Student: The target is the plasmid pRiA4b Orf3-like domain-containing protein from Methanosarcina.

Target sequence: MKKTFEKVYQLKLSMKGITPQIWRRIQVPENYTFLDLHDAIQDVMDWEDYHLHEFEMPNPKTGVLDKIGTEGDDFEAFVEPLVPEKKAKISNYFTPENKDALYTYDFGDNWQVKVRLEKILPREEGVDYPICTAGKRAAVPEDIGGIWGYEDMLEILKNPEHEEYEDTVTWLGEDFDPEDFDPKDVSFRK

Starting minibinder sequence: RSEKKRLKVIKRMRIKIKKTKEMIAILTDQYNNNTSDISRETLFKMIMFNYAELKFAKSKLEELLQ

Backbone model:
């Protein structure tokens, strides 16, 4: 893997609809597929990949918005044709003139992540890619109920007398802090 | 990942699977009895989407239980 690439894509991942912004900056090999990118997003967002996902991105050759994801007979029967993520290379979509993709994880909770190409850089010797170089705030907890559930969670955490406080803390884990993030704590499963 | 984190994820996934089954039941009842403002075509798509989510979540849970 490392010997098959000379450049890395620096991408900014921003959670849509949340203020202050929850975001991450990662660097991934140029030869990544969208499946590889999906795996990296899951890891940096501390998600467990048990929901459906999809990328949407303009195809730079046609200008048409492509949907890129997992091939699936049941889901595919009710949506537009999907570009297979296992075969689609990020280098065929991300260019200086075509910088933005939308990643959706969990179509019930509708977590939307804007994926923006910031830079294409030479790989650095001695670095094991992918890496996370920066970010702010803890990722949204899986299954918290989308943006509305996340906002309810924040209000509950501010009020220890709330009827749902104890259940919420137990569900989250007592050490959960919505403002805590350190890039050094990120582990990519590869 | 730590065993505590794995058990936490398993518990969350079981809750999600239960809630998805309940949602399918609600949507199916609405579809069969025409008791929703949502069109039957849209209800059917919602039901199929929830079945796809259920299948995927169950598959991932089976992996974690190994």
């Amino acid at each position: 893997m490392k010997k098959t690439f000379e450049k890395v894509y620096q991408l900014k991942l921003s959670m849509k609809g949340i203020t202050p912004q929850i975001w991450r900056r990662i660097q991934v090999p140029e030869n990544y597929t969208f499946l590889d990118l999906h795996d990296a997003i899951q890891d940096v967002m501390d998600w467990e990949d048990y929901h459906l996902h999809e990328f949407e991105m303009p195809n730079p050759k046609t200008g048409v918005l492509d949907k890129i994801g997992t091939e699936g007979d049941d889901f595919e029967a009710f949506v537009e044709p999907l570009v297979p993520e296992k075969k689609a290379k990020i280098s065929n979509y991300f260019t200086p003139e075509n910088k933005d993709a939308l990643y959706t994880y969990d179509f019930g909770d509708n977590w939307q992540v804007k994926v923006r190409l910031e830079k294409i850089l030479p790989r650095e010797e001695g670095v094991d890619y992918p890496i996370c170089t920066a970010g702010k705030r803890a990722a949204v907890p899986e299954d918290i109920g989308g943006i509305w559930g996340y906002e309810d969670m924040l209000e509950i955490l501010k009020n220890p007398e709330h009827e749902e406080y104890e259940d919420t803390v137990t569900w989250l884990g007592e050490d959960f802090d919505p403002e805590d993030f350190d890039p050094k704590d990120v582990s990519f499963r590869k | 990942r730590s065993e505590k984190k794995r058990l936490k994820v398993i518990k969350r996934m079981r809750i999600k699977i239960k809630k998805t089954k309940e949602m399918i039941a609600i949507l199916t009842d609405q579809y069969n009895n025409n008791t929703s403002d949502i069109s039957r075509e849209t209800l059917f798509k919602m039901i199929m989407f929830n079945y796809a989510e259920l299948k995927f979540a169950k598959s991932k849970l089976e992996e974690l239980l190994q």

All structures and changes in binding here come from computation, not measurement.

Is complex formation favoured or disfavoured by changing the binder's Phe44 to Gln and Lys60 to Arg?

Tutor: Phe44 rests on target Phe78, and Lys60 on target Asp49 and Tyr50. Neither; predicted formation is essentially unaffected. Gln44 has no stable partner, while Arg60 keeps lysine's contacts and hydrogen-bonds to the backbone of target Glu48. Loss and gain may cancel. The starting sequence remains the working design.

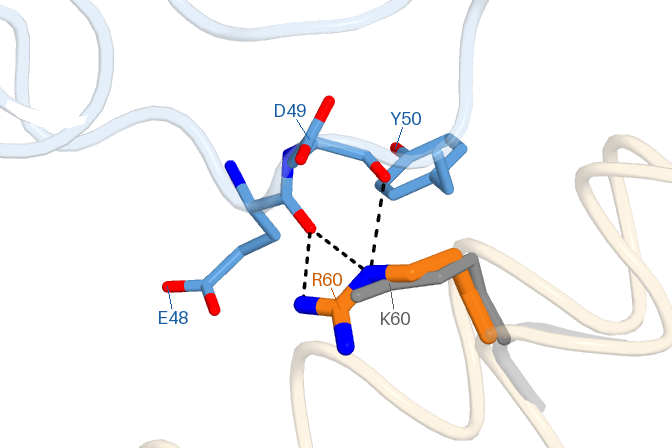
Lys60 to Arg is shown beside target Glu48, Asp49 and Tyr50, with the old side chain gray, the new one orange and target residues blue. In every panel, a dashed line is a polar contact in that particular model; only those that persist from model to model count as bonds in the text.

Student: Is the Arg12 to Leu mutant better, worse or tied?

Tutor: Binder Arg12 lies against target Trp171 and hydrogen-bonds to its backbone. The prediction is worse. Leucine cannot be placed reliably, but its side chain cannot donate that hydrogen bond, which may explain the loss.

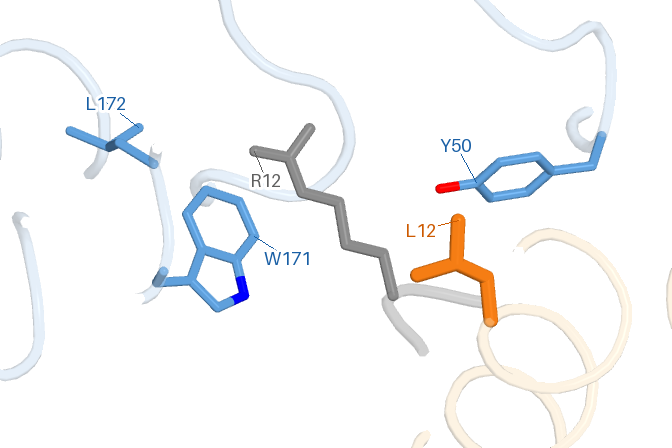
Arg12 to Leu is shown with target Tyr50, Trp171 and Leu172.

Student: What happens to binding if we go with Lys55 to Arg?

Tutor: Binder Lys55 forms a salt bridge with target Asp74. Predicted binding is roughly unchanged. Arginine pairs with target Asp73 instead, apparently an even trade, and lysine stays.

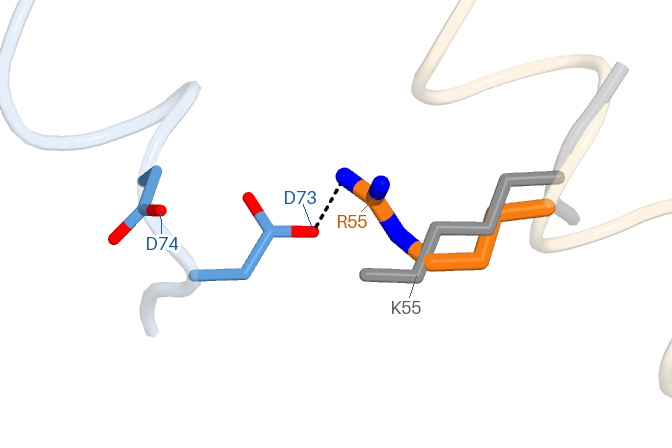
Lys55 to Arg appears beside target Asp73 and Asp74.

Student: Do Arg12 to Trp and Met48 to Leu together favour the complex?

Tutor: Binder Arg12 contacts target Trp171, while Met48 only grazes target Phe78. The modelled complex is disfavoured. Neither new residue has a dependable position. Losing arginine is a plausible cause, but the two substitutions cannot be separated.

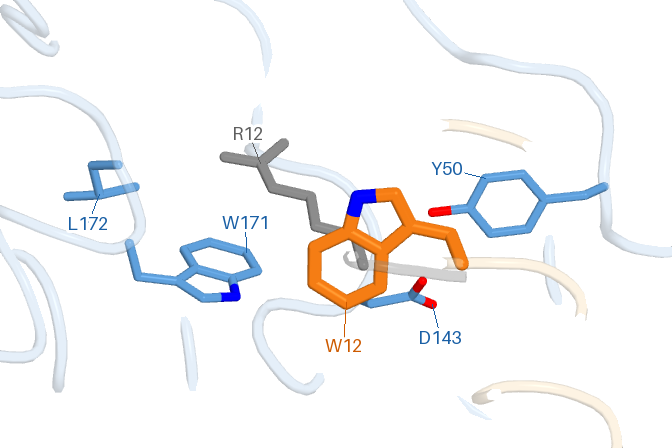
Arg12 to Trp is drawn with target Tyr50, Asp143, Trp171 and Leu172.

Student: How would you tag Arg12 to Ile: better, worse or tie?

Tutor: This again replaces the binder's hydrogen-bond donor to target Trp171. Worse, by prediction. The new contacts are uncertain, but a short, branched hydrocarbon probably lacks the reach and polarity that suit this spot.

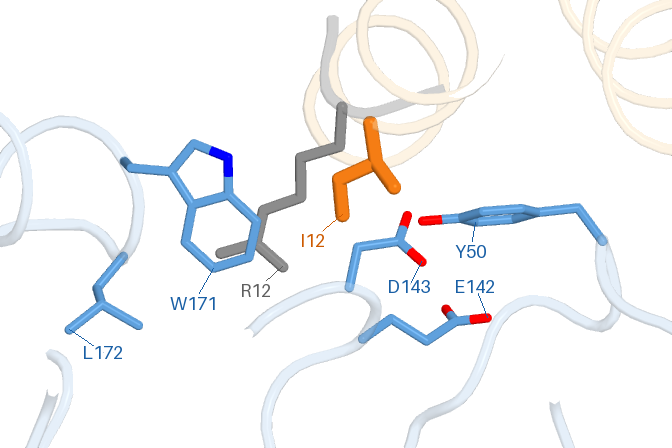
Arg12 to Ile is laid onto the working design's pose near target Tyr50, Asp143 and Trp171.

Student: What if Arg12 to Ile comes with Val9 to Glu?

Tutor: Binder Val9 sits against target Glu48, one helical turn from Arg12 and its contact with target Trp171. Binding is expected to weaken. The geometry is unresolved. Glu9 might repel target Glu48, but Ile12 is already unfavourable alone.

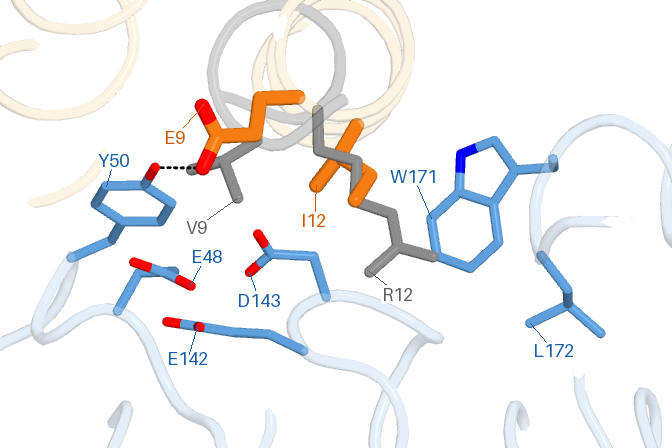
Arg12 to Ile and Val9 to Glu appear with target Glu48, Tyr50 and Trp171.

Student: Does Lys8 to Trp favour or disfavour the complex?

Tutor: Lys8, in the binder's first helix, hydrogen-bonds to the backbone of target Leu172. The substitution is predicted to disfavour it. Tryptophan has no trustworthy placement; its rigid ring may be unable to reach the backbone as flexible lysine does.

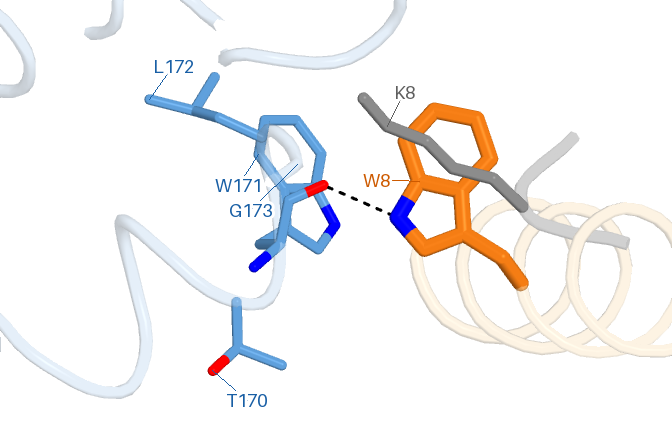
Lys8 to Trp is shown near target Thr170, Trp171, Leu172 and Gly173.

Student: Better, worse or tie for Lys5 to Phe?

Tutor: Binder Lys5 makes a salt bridge with target Asp46. The computed result is worse. Where the ring settles is unclear, but it is uncharged, so losing the salt bridge is the likely cost.

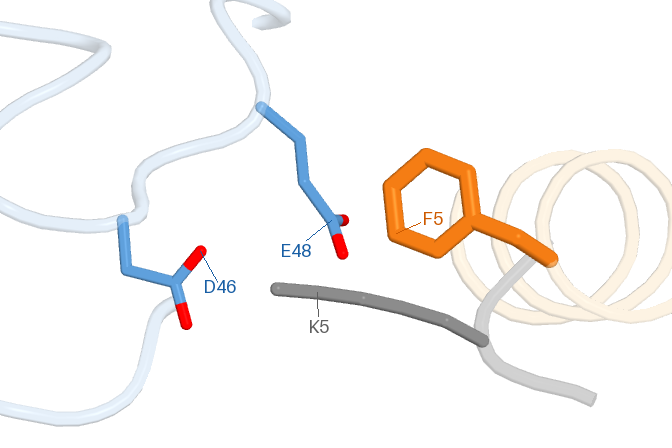
Lys5 to Phe is drawn beside target Asp46 and Glu48.

Student: How does binding respond to Arg1 to Met plus Arg12 to Ala?

Tutor: Binder Arg1 pairs with target Glu48 but sits near the like charge of target Arg189; Arg12 contacts target Trp171. Predicted binding gets weaker. No reliable arrangement emerges. The result matches the other Arg12 replacements, so it says little about Met1.

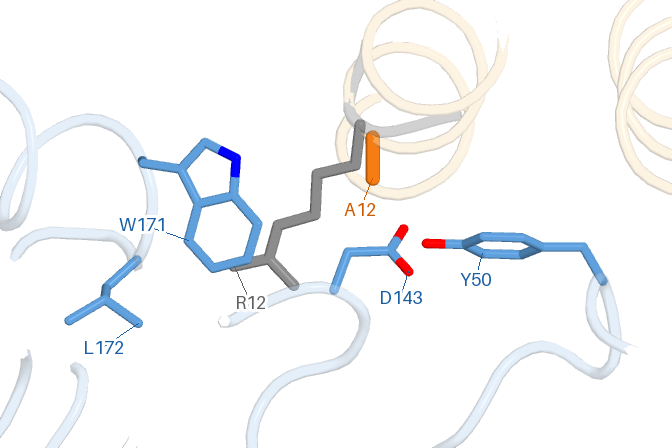
Arg12 to Ala is overlaid on the working design's pose with target Tyr50, Asp143, Trp171 and Leu172.

Student: Is complex formation favoured by Lys60 to Trp?

Tutor: Lys60, in the binder's second helix, lies along target Asp49 and Tyr50. Formation is disfavoured in the prediction. Tryptophan's contacts are uncertain. Since the mutant containing Arg60 holds level, this acidic loop may prefer a flexible, positive side chain.

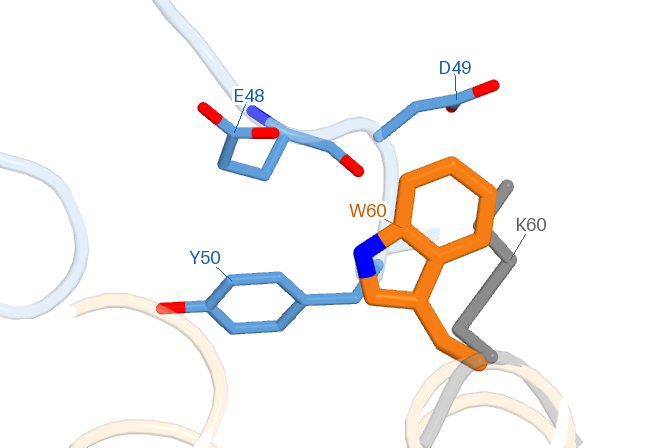
Lys60 to Trp is overlaid on the working design's pose beside target Glu48, Asp49 and Tyr50.

Student: Which tag fits Lys5 to Tyr with Val9 to Lys?

Tutor: Binder Lys5 pairs with target Asp46, and Val9 touches target Glu48. Worse, as modelled. Neither replacement can be located with confidence. The lost salt bridge could account for this, as with Phe5, leaving the effect of Lys9 unknown.

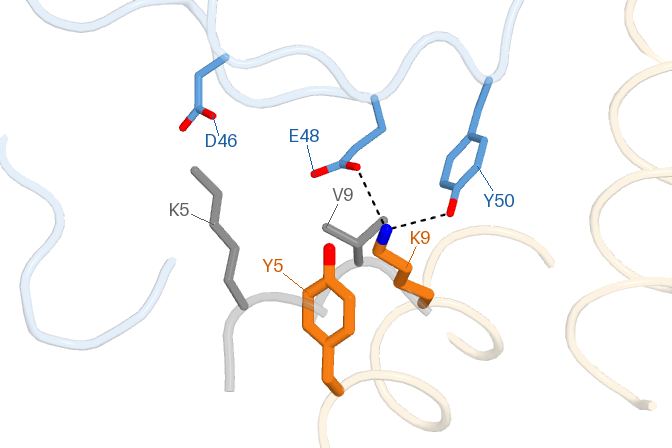
Val9 to Lys and Lys5 to Tyr appear with target Asp46, Glu48 and Tyr50.

Student: What happens with Lys55 to Tyr?

Tutor: That removes the binder's salt bridge to target Asp74. Nothing much happens to predicted binding. Tyrosine finds no lasting contact, suggesting that this charge pair contributes little. Exposed salt bridges often do, because water competes for both partners.

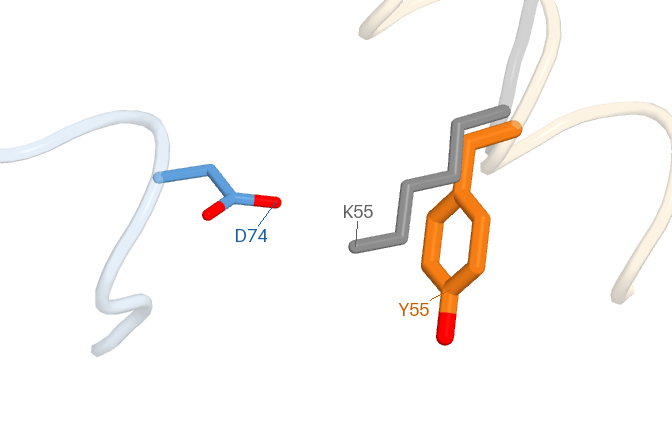
Lys55 to Tyr is shown with target Asp74.

Student: Is the complex favoured or disfavoured by Met48 to Lys?

Tutor: Binder Met48 just brushes target Phe78. Neither; computed formation is about the same. Lysine makes a similarly glancing contact, so there is probably little to gain or lose.

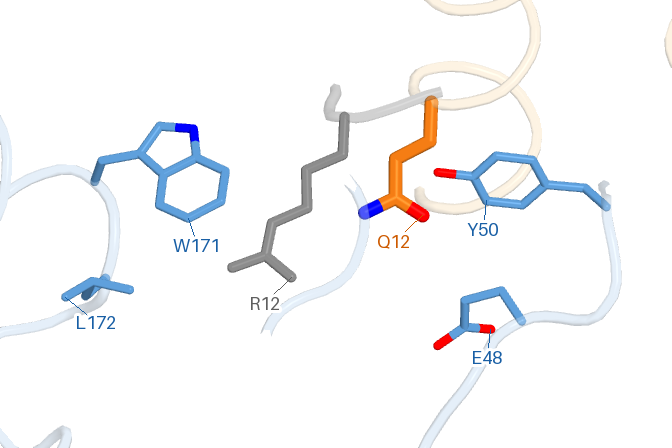
Arg12 to Gln is shown with target Glu48, Tyr50, Trp171 and Leu172.

Student: Before weighing Met48 to Lys, there is also the preceding mutant, Arg12 to Gln. Does that favour the complex?

Tutor: It replaces the binder arginine on target Trp171, and is predicted to disfavour the complex. Its placement is uncertain, but polarity alone seems insufficient without arginine's length or charge. Neither Gln12 nor Lys48 is carried forward.

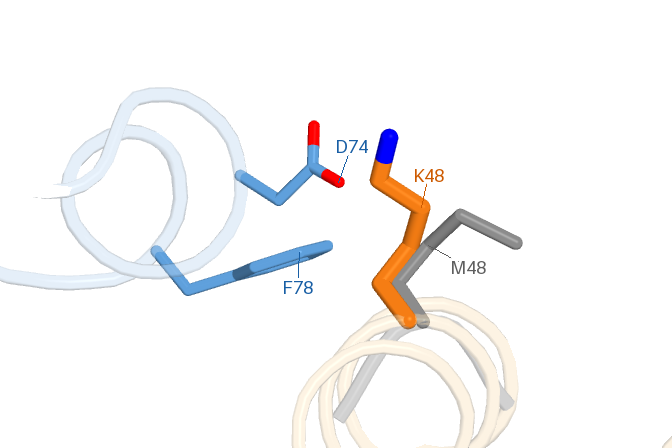
Met48 to Lys is drawn near target Asp74 and Phe78.

Student: What does Ala52 to Met do to binding?

Tutor: Binder Ala52 makes only slight contact with target Leu52. Predicted binding hardly moves. Methionine has no well-defined position, so the contacts don't explain the tolerance. The working design is still the starting sequence.

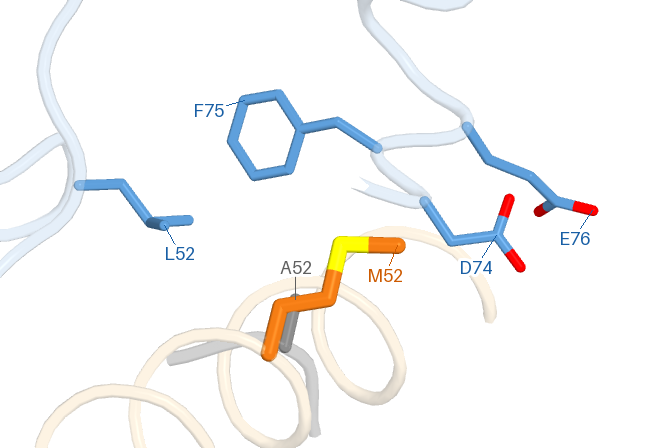
Ala52 to Met appears with target Leu52, Asp74, Phe75 and Glu76.

Student: Does Phe56 to Tyr favour or disfavour the complex?

Tutor: Binder Phe56 nestles against target Tyr50, His51 and Leu52. The complex is strongly favoured in the prediction. Tyrosine keeps those contacts, and also touches and hydrogen-bonds to target Asp49. Its hydroxyl probably adds a polar anchor to an already well-seated ring. Elsewhere, binder Lys16 gains contact with target Tyr50, while binder Glu53 loses hydrogen bonds to target His51 and Leu52 but escapes the like charge of target Asp106. This mutant becomes the working design.

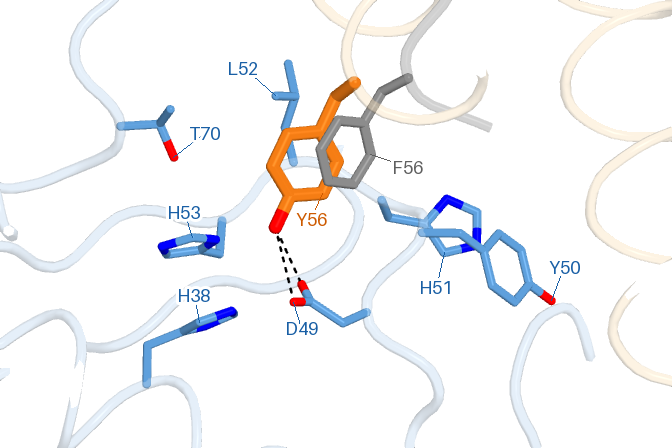
Phe56 to Tyr is shown among target residues including Asp49, Tyr50, His51 and Leu52.

Student: Better, worse or tie for adding Met13 to Ile and Leu64 to Arg?

Tutor: Binder Met13 leans on target Tyr50, while Leu64 has no consistent partner. The prediction is better. Ile13 keeps the contact with target Tyr50, which binder Arg12 now shares. Arg64 forms a salt bridge with target Glu48 and hydrogen-bonds to its backbone, though it nears positive target Arg189. Either the packing or the new charge pair could be responsible, and both substitutions join the working design.

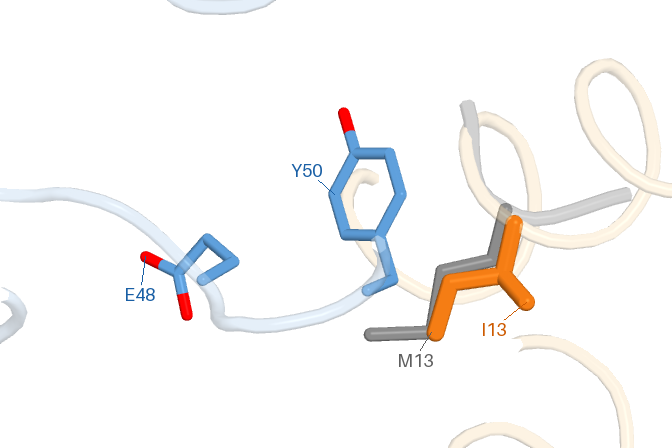
Met13 to Ile is drawn with target Glu48 and Tyr50.

Student: What happens to binding if we go with Lys60 to Tyr?

Tutor: Binder Lys60 lies against target Asp49 and Tyr50, and now also forms a salt bridge with that aspartate. Predicted binding gets much weaker. Tyrosine's position is uncertain, but like tryptophan it replaces a positive charge with a bulky ring, which probably suits this acidic loop poorly. Lysine stays.

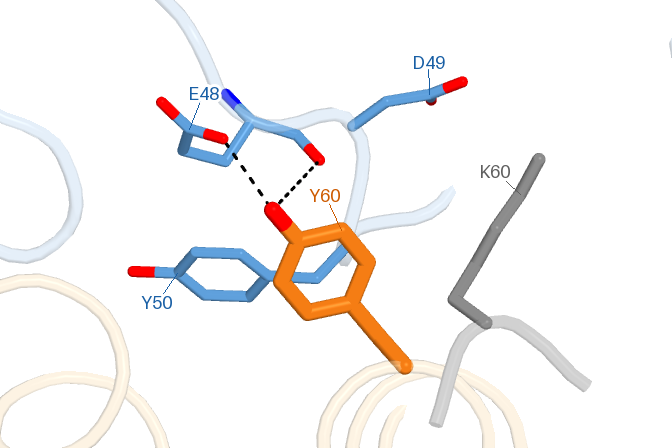
Lys60 to Tyr appears beside target Glu48, Asp49 and Tyr50.

Student: Which design is best overall?

Tutor: The one combining Met13 to Ile, Phe56 to Tyr and Leu64 to Arg. It is predicted to bind far better than the starting design, and its interface is modelled with confidence.

Final sequence: RSEKKRLKVIKRIRIKIKKTKEMIAILTDQYNNNTSDISRETLFKMIMFNYAELKYAKSKLEERLQ

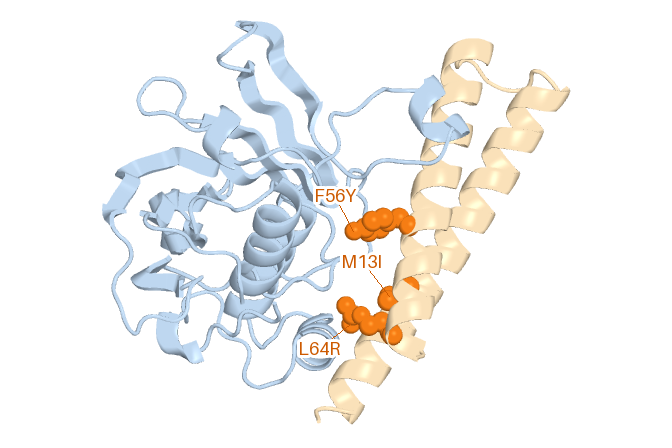
The whole final complex is shown with the target pale blue, the binder pale orange and the side chains that differ from the start as orange spheres.

Student: What does this target want from a binder?

Tutor: The predictions favour close packing and polar partners along the target loop from Glu48 to Leu52. The clearest preference is tyrosine at binder position 56, whose ring packs while its hydroxyl can reach target Asp49. Around it, they favour long, positive binder side chains: Lys5 facing target Asp46, Lys60 facing target Asp49, and Arg12, which finally rests on target Tyr50. Ile13 and Arg64 are favoured as a pair. Binder Met48 and Phe49 add hydrophobic contacts in the final model, though their contribution is not established.

Binder positions 48, 52 and 55 appear tolerant of the single substitutions tried. The predictions argue against replacing Arg12, and against putting aromatic rings in place of Lys5, Lys8 or Lys60.